Researcher: The target is a virulence factor domain-containing protein from an Actinomycetes bacterium, possibly just one domain of it. Its site combines helices, strands and a loop, and the binder is a 64-residue minibinder.

Target: MSSPPMRRPTKASCSPRSSLPSPCCARRRCRMAEVQVTRWHEIPSLVTARDGDDTVKIPMPPRFQEAIDEAAMRAGAVDSDAYLEGWTRGEWQVMEGSAAEAADHVSRELDTTWNNEALNGLVDTYGPPGETNE

Starting binder: NLLELKRISSEIRILLYKGLMTKSDSIREMYKREMRYLMSRYAKISGDPEAYAKFARVNRIVLD

This is the structural model for those sequences.
Amino acid sequence: MSSPPMRRPTKASCSPRSSLPSPCCARRRCRMAEVQVTRWHEIPSLVTARDGDDTVKIPMPPRFQEAIDEAAMRAGAVDSDAYLEGWTRGEWQVMEGSAAEAADHVSRELDTTWNNEALNGLVDTYGPPGETNE
Amino acid sequence: NLLELKRISSEIRILLYKGLMTKSDSIREMYKREMRYLMSRYAKISGDPEAYAKFARVNRIVLD
Repeated sequence: MSSPPMRRPTKASCSPRSSLPSPCCARRRCRMAEVQVTRWHEIPSLVTARDGDDTVKIPMPPRFQEAIDEAAMRAGAVDSDAYLEGWTRGEWQVMEGSAAEAADHVSRELDTTWNNEALNGLVDTYGPPGETNE
Repeated sequence: NLLELKRISSEIRILLYKGLMTKSDSIREMYKREMRYLMSRYAKISGDPEAYAKFARVNRIVLD
């Protein structure tokens, strides 16, 4: 009576050959991404996310650039290099998901937070509406 | 010429937005090259030795 064969090639084989997706395995897309928001002063402009080698960039909807243009005009910066000094990148924030999922999530959260009324209120902090035409 | 400097600054701002919005890396690089040409002109006309570096930094922040 010989010993049972100890032929287990892998210890992680609770089910190494089980390719069956289980609810747990279906959710093992616990990718972590890093997300960074590019702003002009406090006004968001671009959401960048990365997860290893992938990088995804989502520009904010056009009204955000319109708000930046208006804020720059009110601050007297639109025709000078002072405009350039307003651009910054925020710190990278870790979150779950792929780069695409994280960028999409953050851009939608910013879009919801900065509705038209909120954006107009933020723009008002840069100066009075004195230069309204061109 | 102060009017020309203002015109160049405004054009660079427009190109920056175009580069930010395009999904094509090659088109974005084209906008970057056009901006570098304008930045050189701005630096020459203004005589500001730091102007080019300021513009180049913004290209990295916004478009890279």

How do they meet?

Modeller: The binder's first helix lies against target L46, P59, Q65, D69, V78, D79, Y83 and W87. Its third helix covers target D81, L84 and W87, and its final residues form backbone hydrogen bonds with target K57 and R89. All structures here, and all gains, losses and ties, are computed rather than measured.

Researcher: What does the binder mutation R13K do?

Modeller: It ranks better and becomes the best design so far. In the first helix, arginine forms a salt bridge with target D69 and rests against V78 and Y83. Lysine gives up that bridge, keeps Y83 and hydrogen-bonds to the V78 backbone, while binder S9 loses its packing against target D79. The shorter side chain may place its charge more comfortably beside the loop.

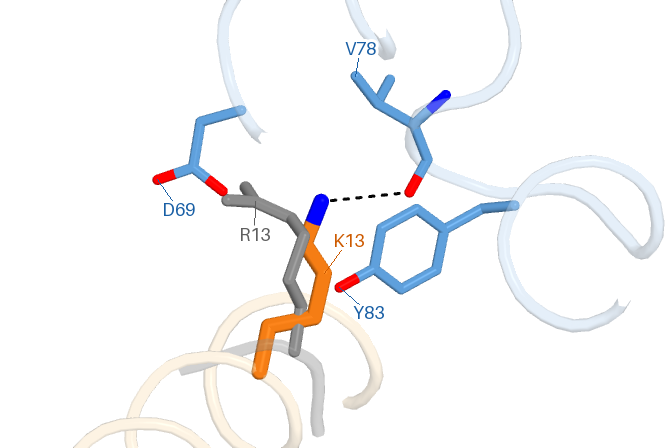
R13K beside target D69, V78 and Y83, with the old side chain gray, the new one orange and target residues blue. Here and below, any dashes link polar atoms that lie close in one sampled model; the discussion ignores those that don't recur across predictions.

Researcher: With K13 in place, what about L20K+R60S?

Modeller: That ranks far worse. Binder L20, in the first helix, sits against target L46 and P59, and R60, in the third, has a backbone hydrogen bond to target R89. The variant has no reliable predicted placement, and this trial cannot separate the two mutations.

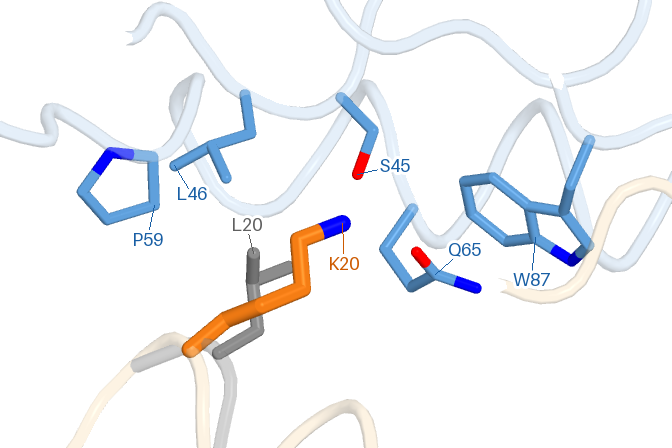
L20K overlaid on the earlier pose, near target L46, P59 and Q65.

Researcher: And E4M+L20K?

Modeller: Far worse too, with the binder's position uncertain. Binder E4 has no stable target contact to lose, so suspicion falls on putting a charge where L20 meets nonpolar target L46 and P59, though that is only an inference.

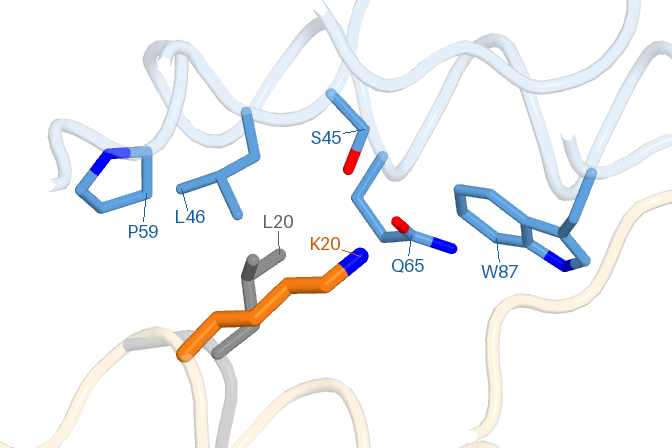
L20K superimposed on the earlier pose, beside target S45, L46 and P59.

Researcher: How does L20K+V58A fare?

Modeller: It also ranks far worse, without a dependable pose. Besides the change at position 20, it shrinks binder V58, which nestles against target L84 and W87 from the third helix. Alanine would cover less of that hydrophobic surface, but either mutation could be responsible.

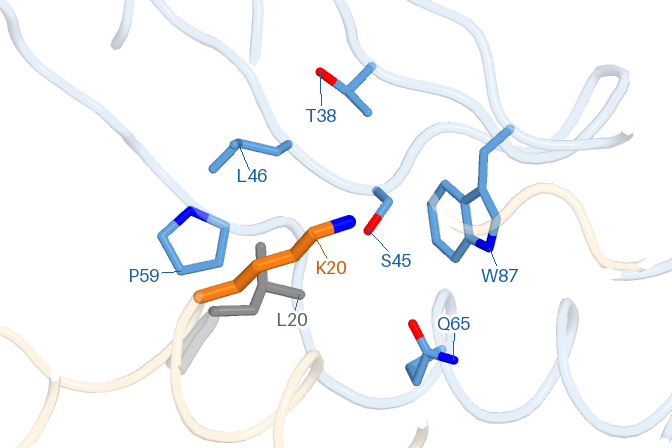
L20K placed on the earlier pose, among target T38, L46, P59 and W87.

Researcher: What about K13R+V58A?

Modeller: The pair ranks far worse and yields no trustworthy pose. It changes both the lysine bonded to the target V78 backbone and the valine against L84 and W87. The starting design docks with arginine at 13, which points toward V58A, although that mutation is not tested alone.

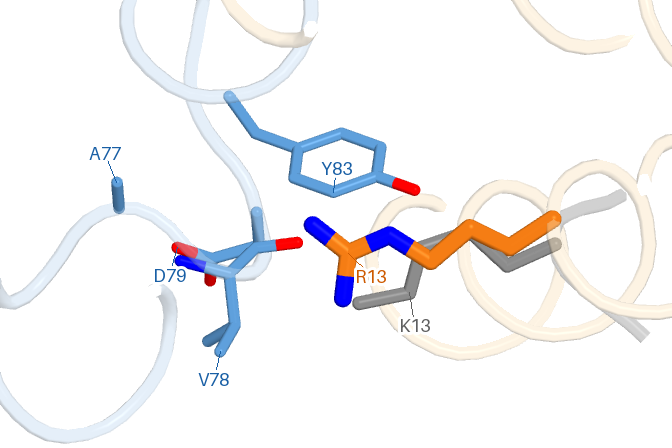
K13R overlaid on the earlier pose, near target V78, D79 and Y83.

Researcher: And K13L+R60K?

Modeller: This ranks far worse. Leucine still touches target Y83, but its hydrocarbon side chain cannot hydrogen-bond to V78. Binder K60 retains the backbone bond to target R89. The missing V78 bond is a plausible cost, though R60K may contribute.

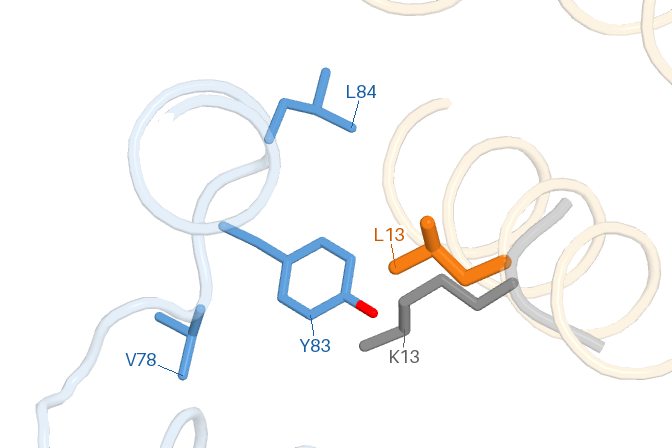
K13L beside target V78, Y83 and L84.

Researcher: What does R60S do alone?

Modeller: It ranks far worse. The backbone bond to target R89 disappears, and serine finds no lasting contact. Serine has the same backbone atoms as arginine, so the effect is presumably indirect, perhaps through the way the long side chain positions the binder's end.

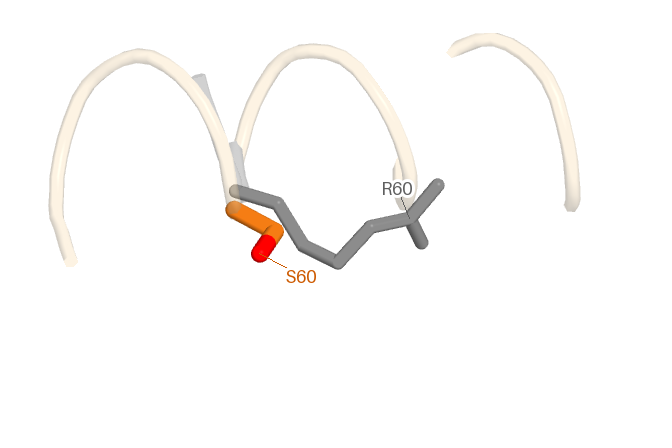
R60S with the old binder laid onto the new pose, and no target residue near enough to draw.

Researcher: And L20K alone?

Modeller: Far worse, with no convincing placement on the target. In this background, replacing the leucine against target L46 and P59 with lysine is enough to unsettle the prediction. The earlier pairs containing L20K therefore say little about their other mutations.

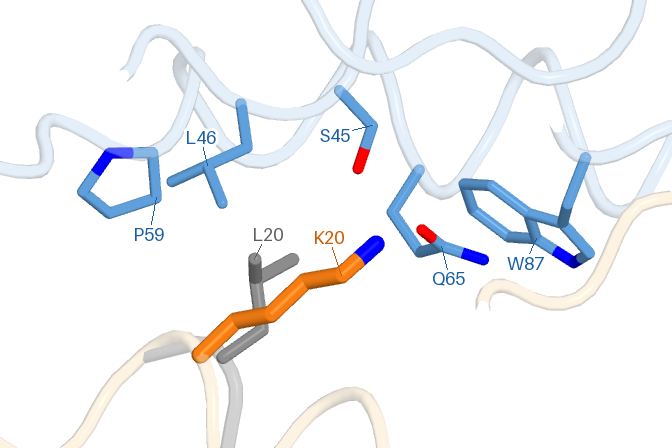
L20K laid onto the earlier pose, near target S45, L46, P59 and Q65.

Researcher: How about L20I+V62I?

Modeller: That ranks worse. Binder I20 only grazes target S45, L46, P59, Q65 and W87, while I62, in the third helix, keeps valine's contact with W87. The backbone bonds from binder R60 to target R89 and binder L63 to target K57 both vanish. Either change in shape might shift the binder, despite the conserved hydrophobic character.

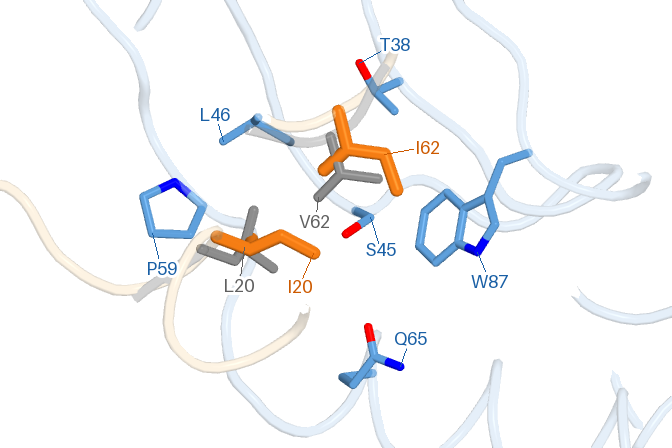
L20I+V62I near target T38, L46, P59 and W87.

Researcher: What happens with L20K+N59Q?

Modeller: It ranks far better and is now the best design so far. Binder K20 preserves leucine's packing against target L46 and P59 and adds hydrogen bonds to S45 and Q65. Lysine can do both because it has a hydrocarbon stem and a charged tip.

Since L20K alone ranks far worse, N59Q makes the difference in this background. Yet neither asparagine nor glutamine at binder position 59 holds a steady target contact, so the contacts do not explain the rescue. Glutamine might help the third helix settle, but it is not tested alone.

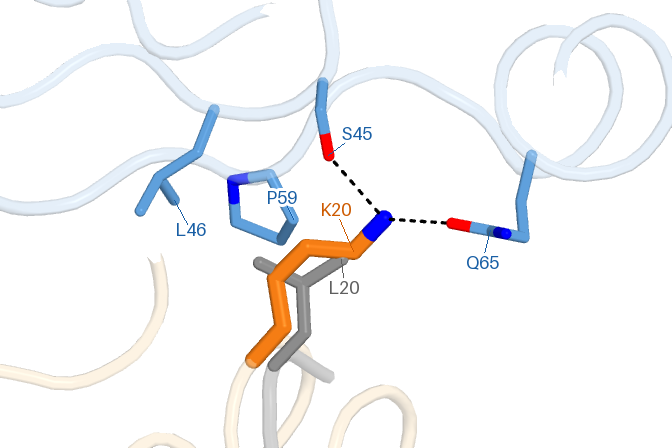
L20K beside target S45, L46, P59 and Q65.

Researcher: Building on K13, K20 and Q59, what about R57N+V58S?

Modeller: The result ranks far worse, and its pose is unresolved. Binder R57 hydrogen-bonds to the backbone of target L84 and W87, and V58 lies against those same residues. Asparagine may lack the reach, and serine offers little hydrophobic surface, but their effects cannot be separated.

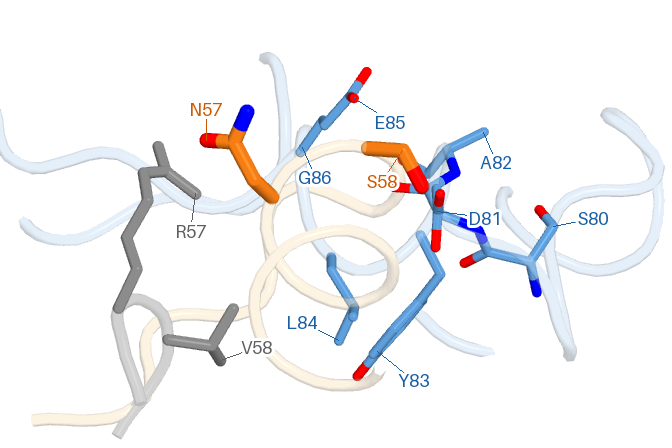
R57N+V58S overlaid on the earlier pose, near target Y83, L84, E85 and G86.

Researcher: And A53E?

Modeller: It ranks about the same and is not carried forward. Neither residue at this third-helix position engages the target consistently, which probably explains why the added charge is tolerated.

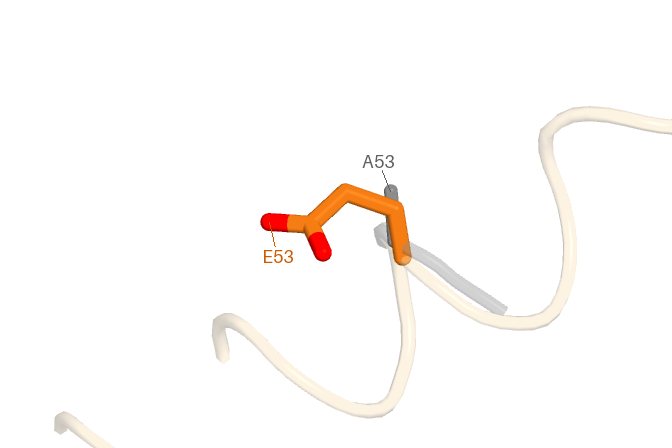
A53E, with no target residue near enough to draw.

Researcher: What does K13F+K20F do?

Modeller: It ranks far worse. Binder F13 rests against target S80, Y83 and L84, and F20 against L46 and P59, but the rings cannot replace the lysines' hydrogen bonds to V78, S45 and Q65. Binder L16 also loses target W87, M21 loses P59, and L63 loses its backbone bond to K57. The bulkier pair may displace the first helix.

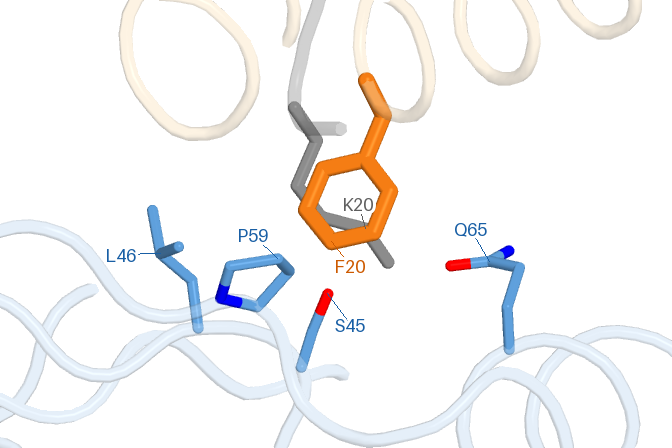
K20F beside target S45, L46, P59 and Q65.

Researcher: How about S9F+K13R?

Modeller: The ranking is essentially level, so the best design so far stays. In the first helix, S9 by now hydrogen-bonds to target D79, and phenylalanine trades that for packing against D79, S80 and Y83. Arginine keeps Y83 but loses the V78 bond. Binder Y42 gains a hydrogen bond to target S80, while binder L63 loses its bond to K57. The gains may offset the losses, so the V78 bond does not appear indispensable.

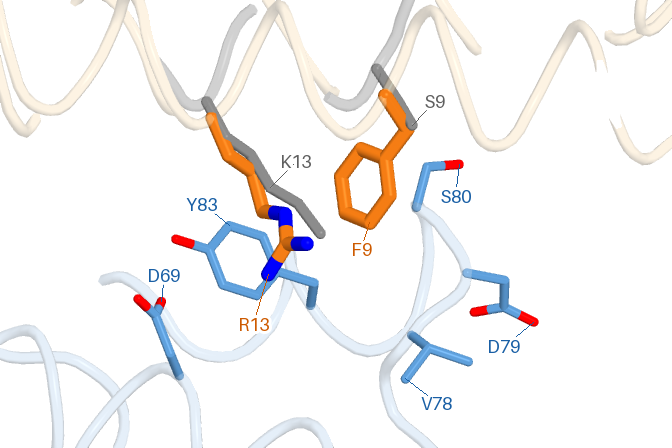
S9F+K13R near target D69, V78, D79, S80 and Y83.

Researcher: And L16P?

Modeller: That ranks far worse, with no credible pose. Binder L16 leans on target W87 from within the first helix. Proline lacks both leucine's reach and the backbone NH that a helix needs, so it probably harms the contact and the fold together.

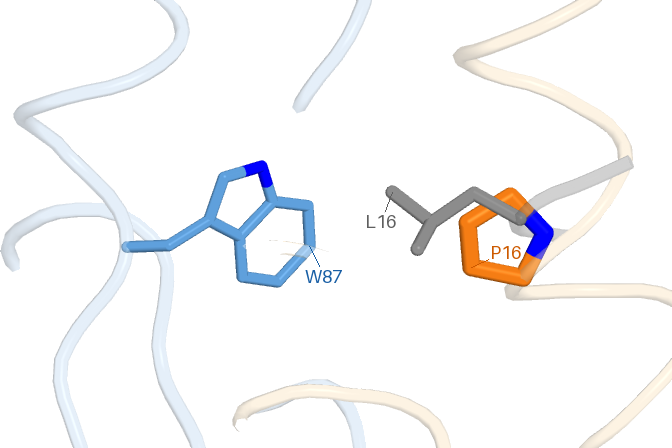
L16P superimposed on the earlier pose, beside target W87.

Researcher: What about F55L+R60F?

Modeller: Those rank far worse. Binder L55 still meets target L84, as phenylalanine does, and F60 keeps the backbone bond to R89. The losses are in the first helix, where K13 releases target V78 and L16 leaves W87. Changes in the third helix may shift the whole binder, though neither can be singled out.

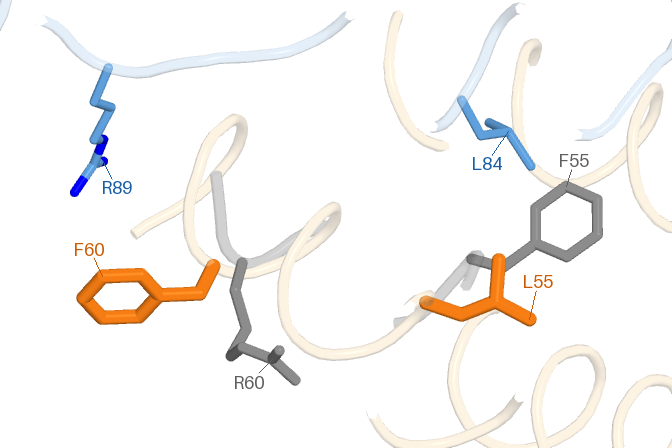
F55L+R60F beside target L84 and R89.

Researcher: And S9N+K54M?

Modeller: This pair ranks far worse. Binder N9 merely brushes target V78 and D79, without serine's hydrogen bond. In the third helix, M54 touches target D81 and E85 but loses lysine's salt bridge to D81, and binder K20 slips off target P59. Removing a positive charge beside acidic residues is a likely cost, though S9N may share in it.

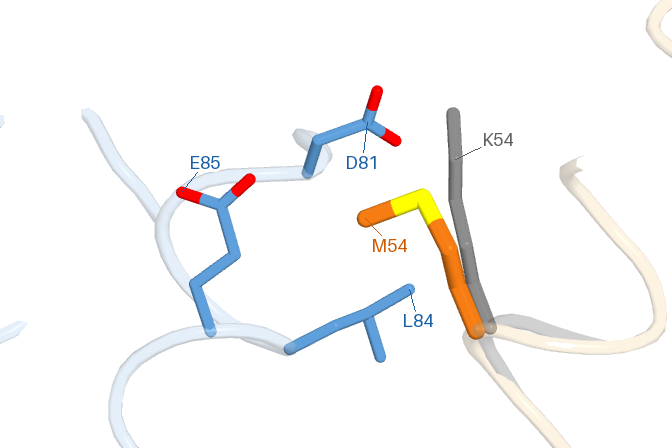
K54M beside target D81, L84 and E85.

Researcher: Which design is best overall, and what does this target want?

Modeller: The best carries R13K+L20K+N59Q. It ranks far better than the start and has a confidently predicted interface.

Final binder: NLLELKRISSEIKILLYKGKMTKSDSIREMYKREMRYLMSRYAKISGDPEAYAKFARVQRIVLD

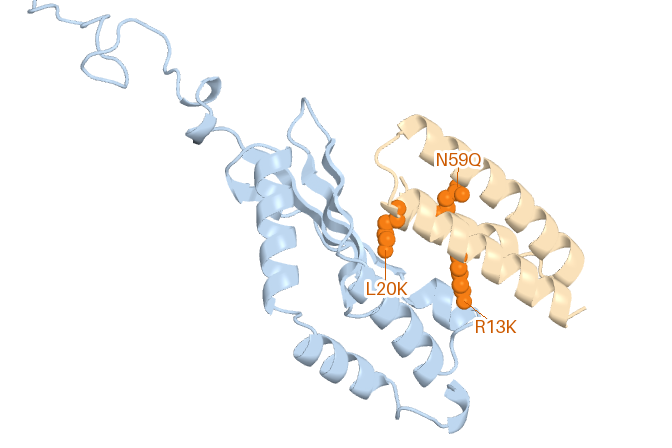
The final complex, with the target pale blue, the binder pale orange and side chains that differ from the start as orange spheres.

The predictions favor a hydrophobic center, with binder L16, F55, V58, I61 and V62 covering target L84 and W87. Around it they favor long, positively charged side chains: binder K13 at target V78 and Y83, K54 at D81, R57 at the L84 and W87 backbone, and K20 reaching past L46 and P59 to S45 and Q65. K20 is favored only alongside Q59, and the evidence for K54, R57 and V58 comes from paired mutations.

They also favor keeping R60 and the backbone bonds from the binder's end to target K57 and R89. Binder position 53 tolerates glutamate, and position 9 takes phenylalanine when paired with R13. They disfavor proline at 16, serine at 60, and the tested combinations that shrink V58 or replace the interface lysines with hydrophobic residues.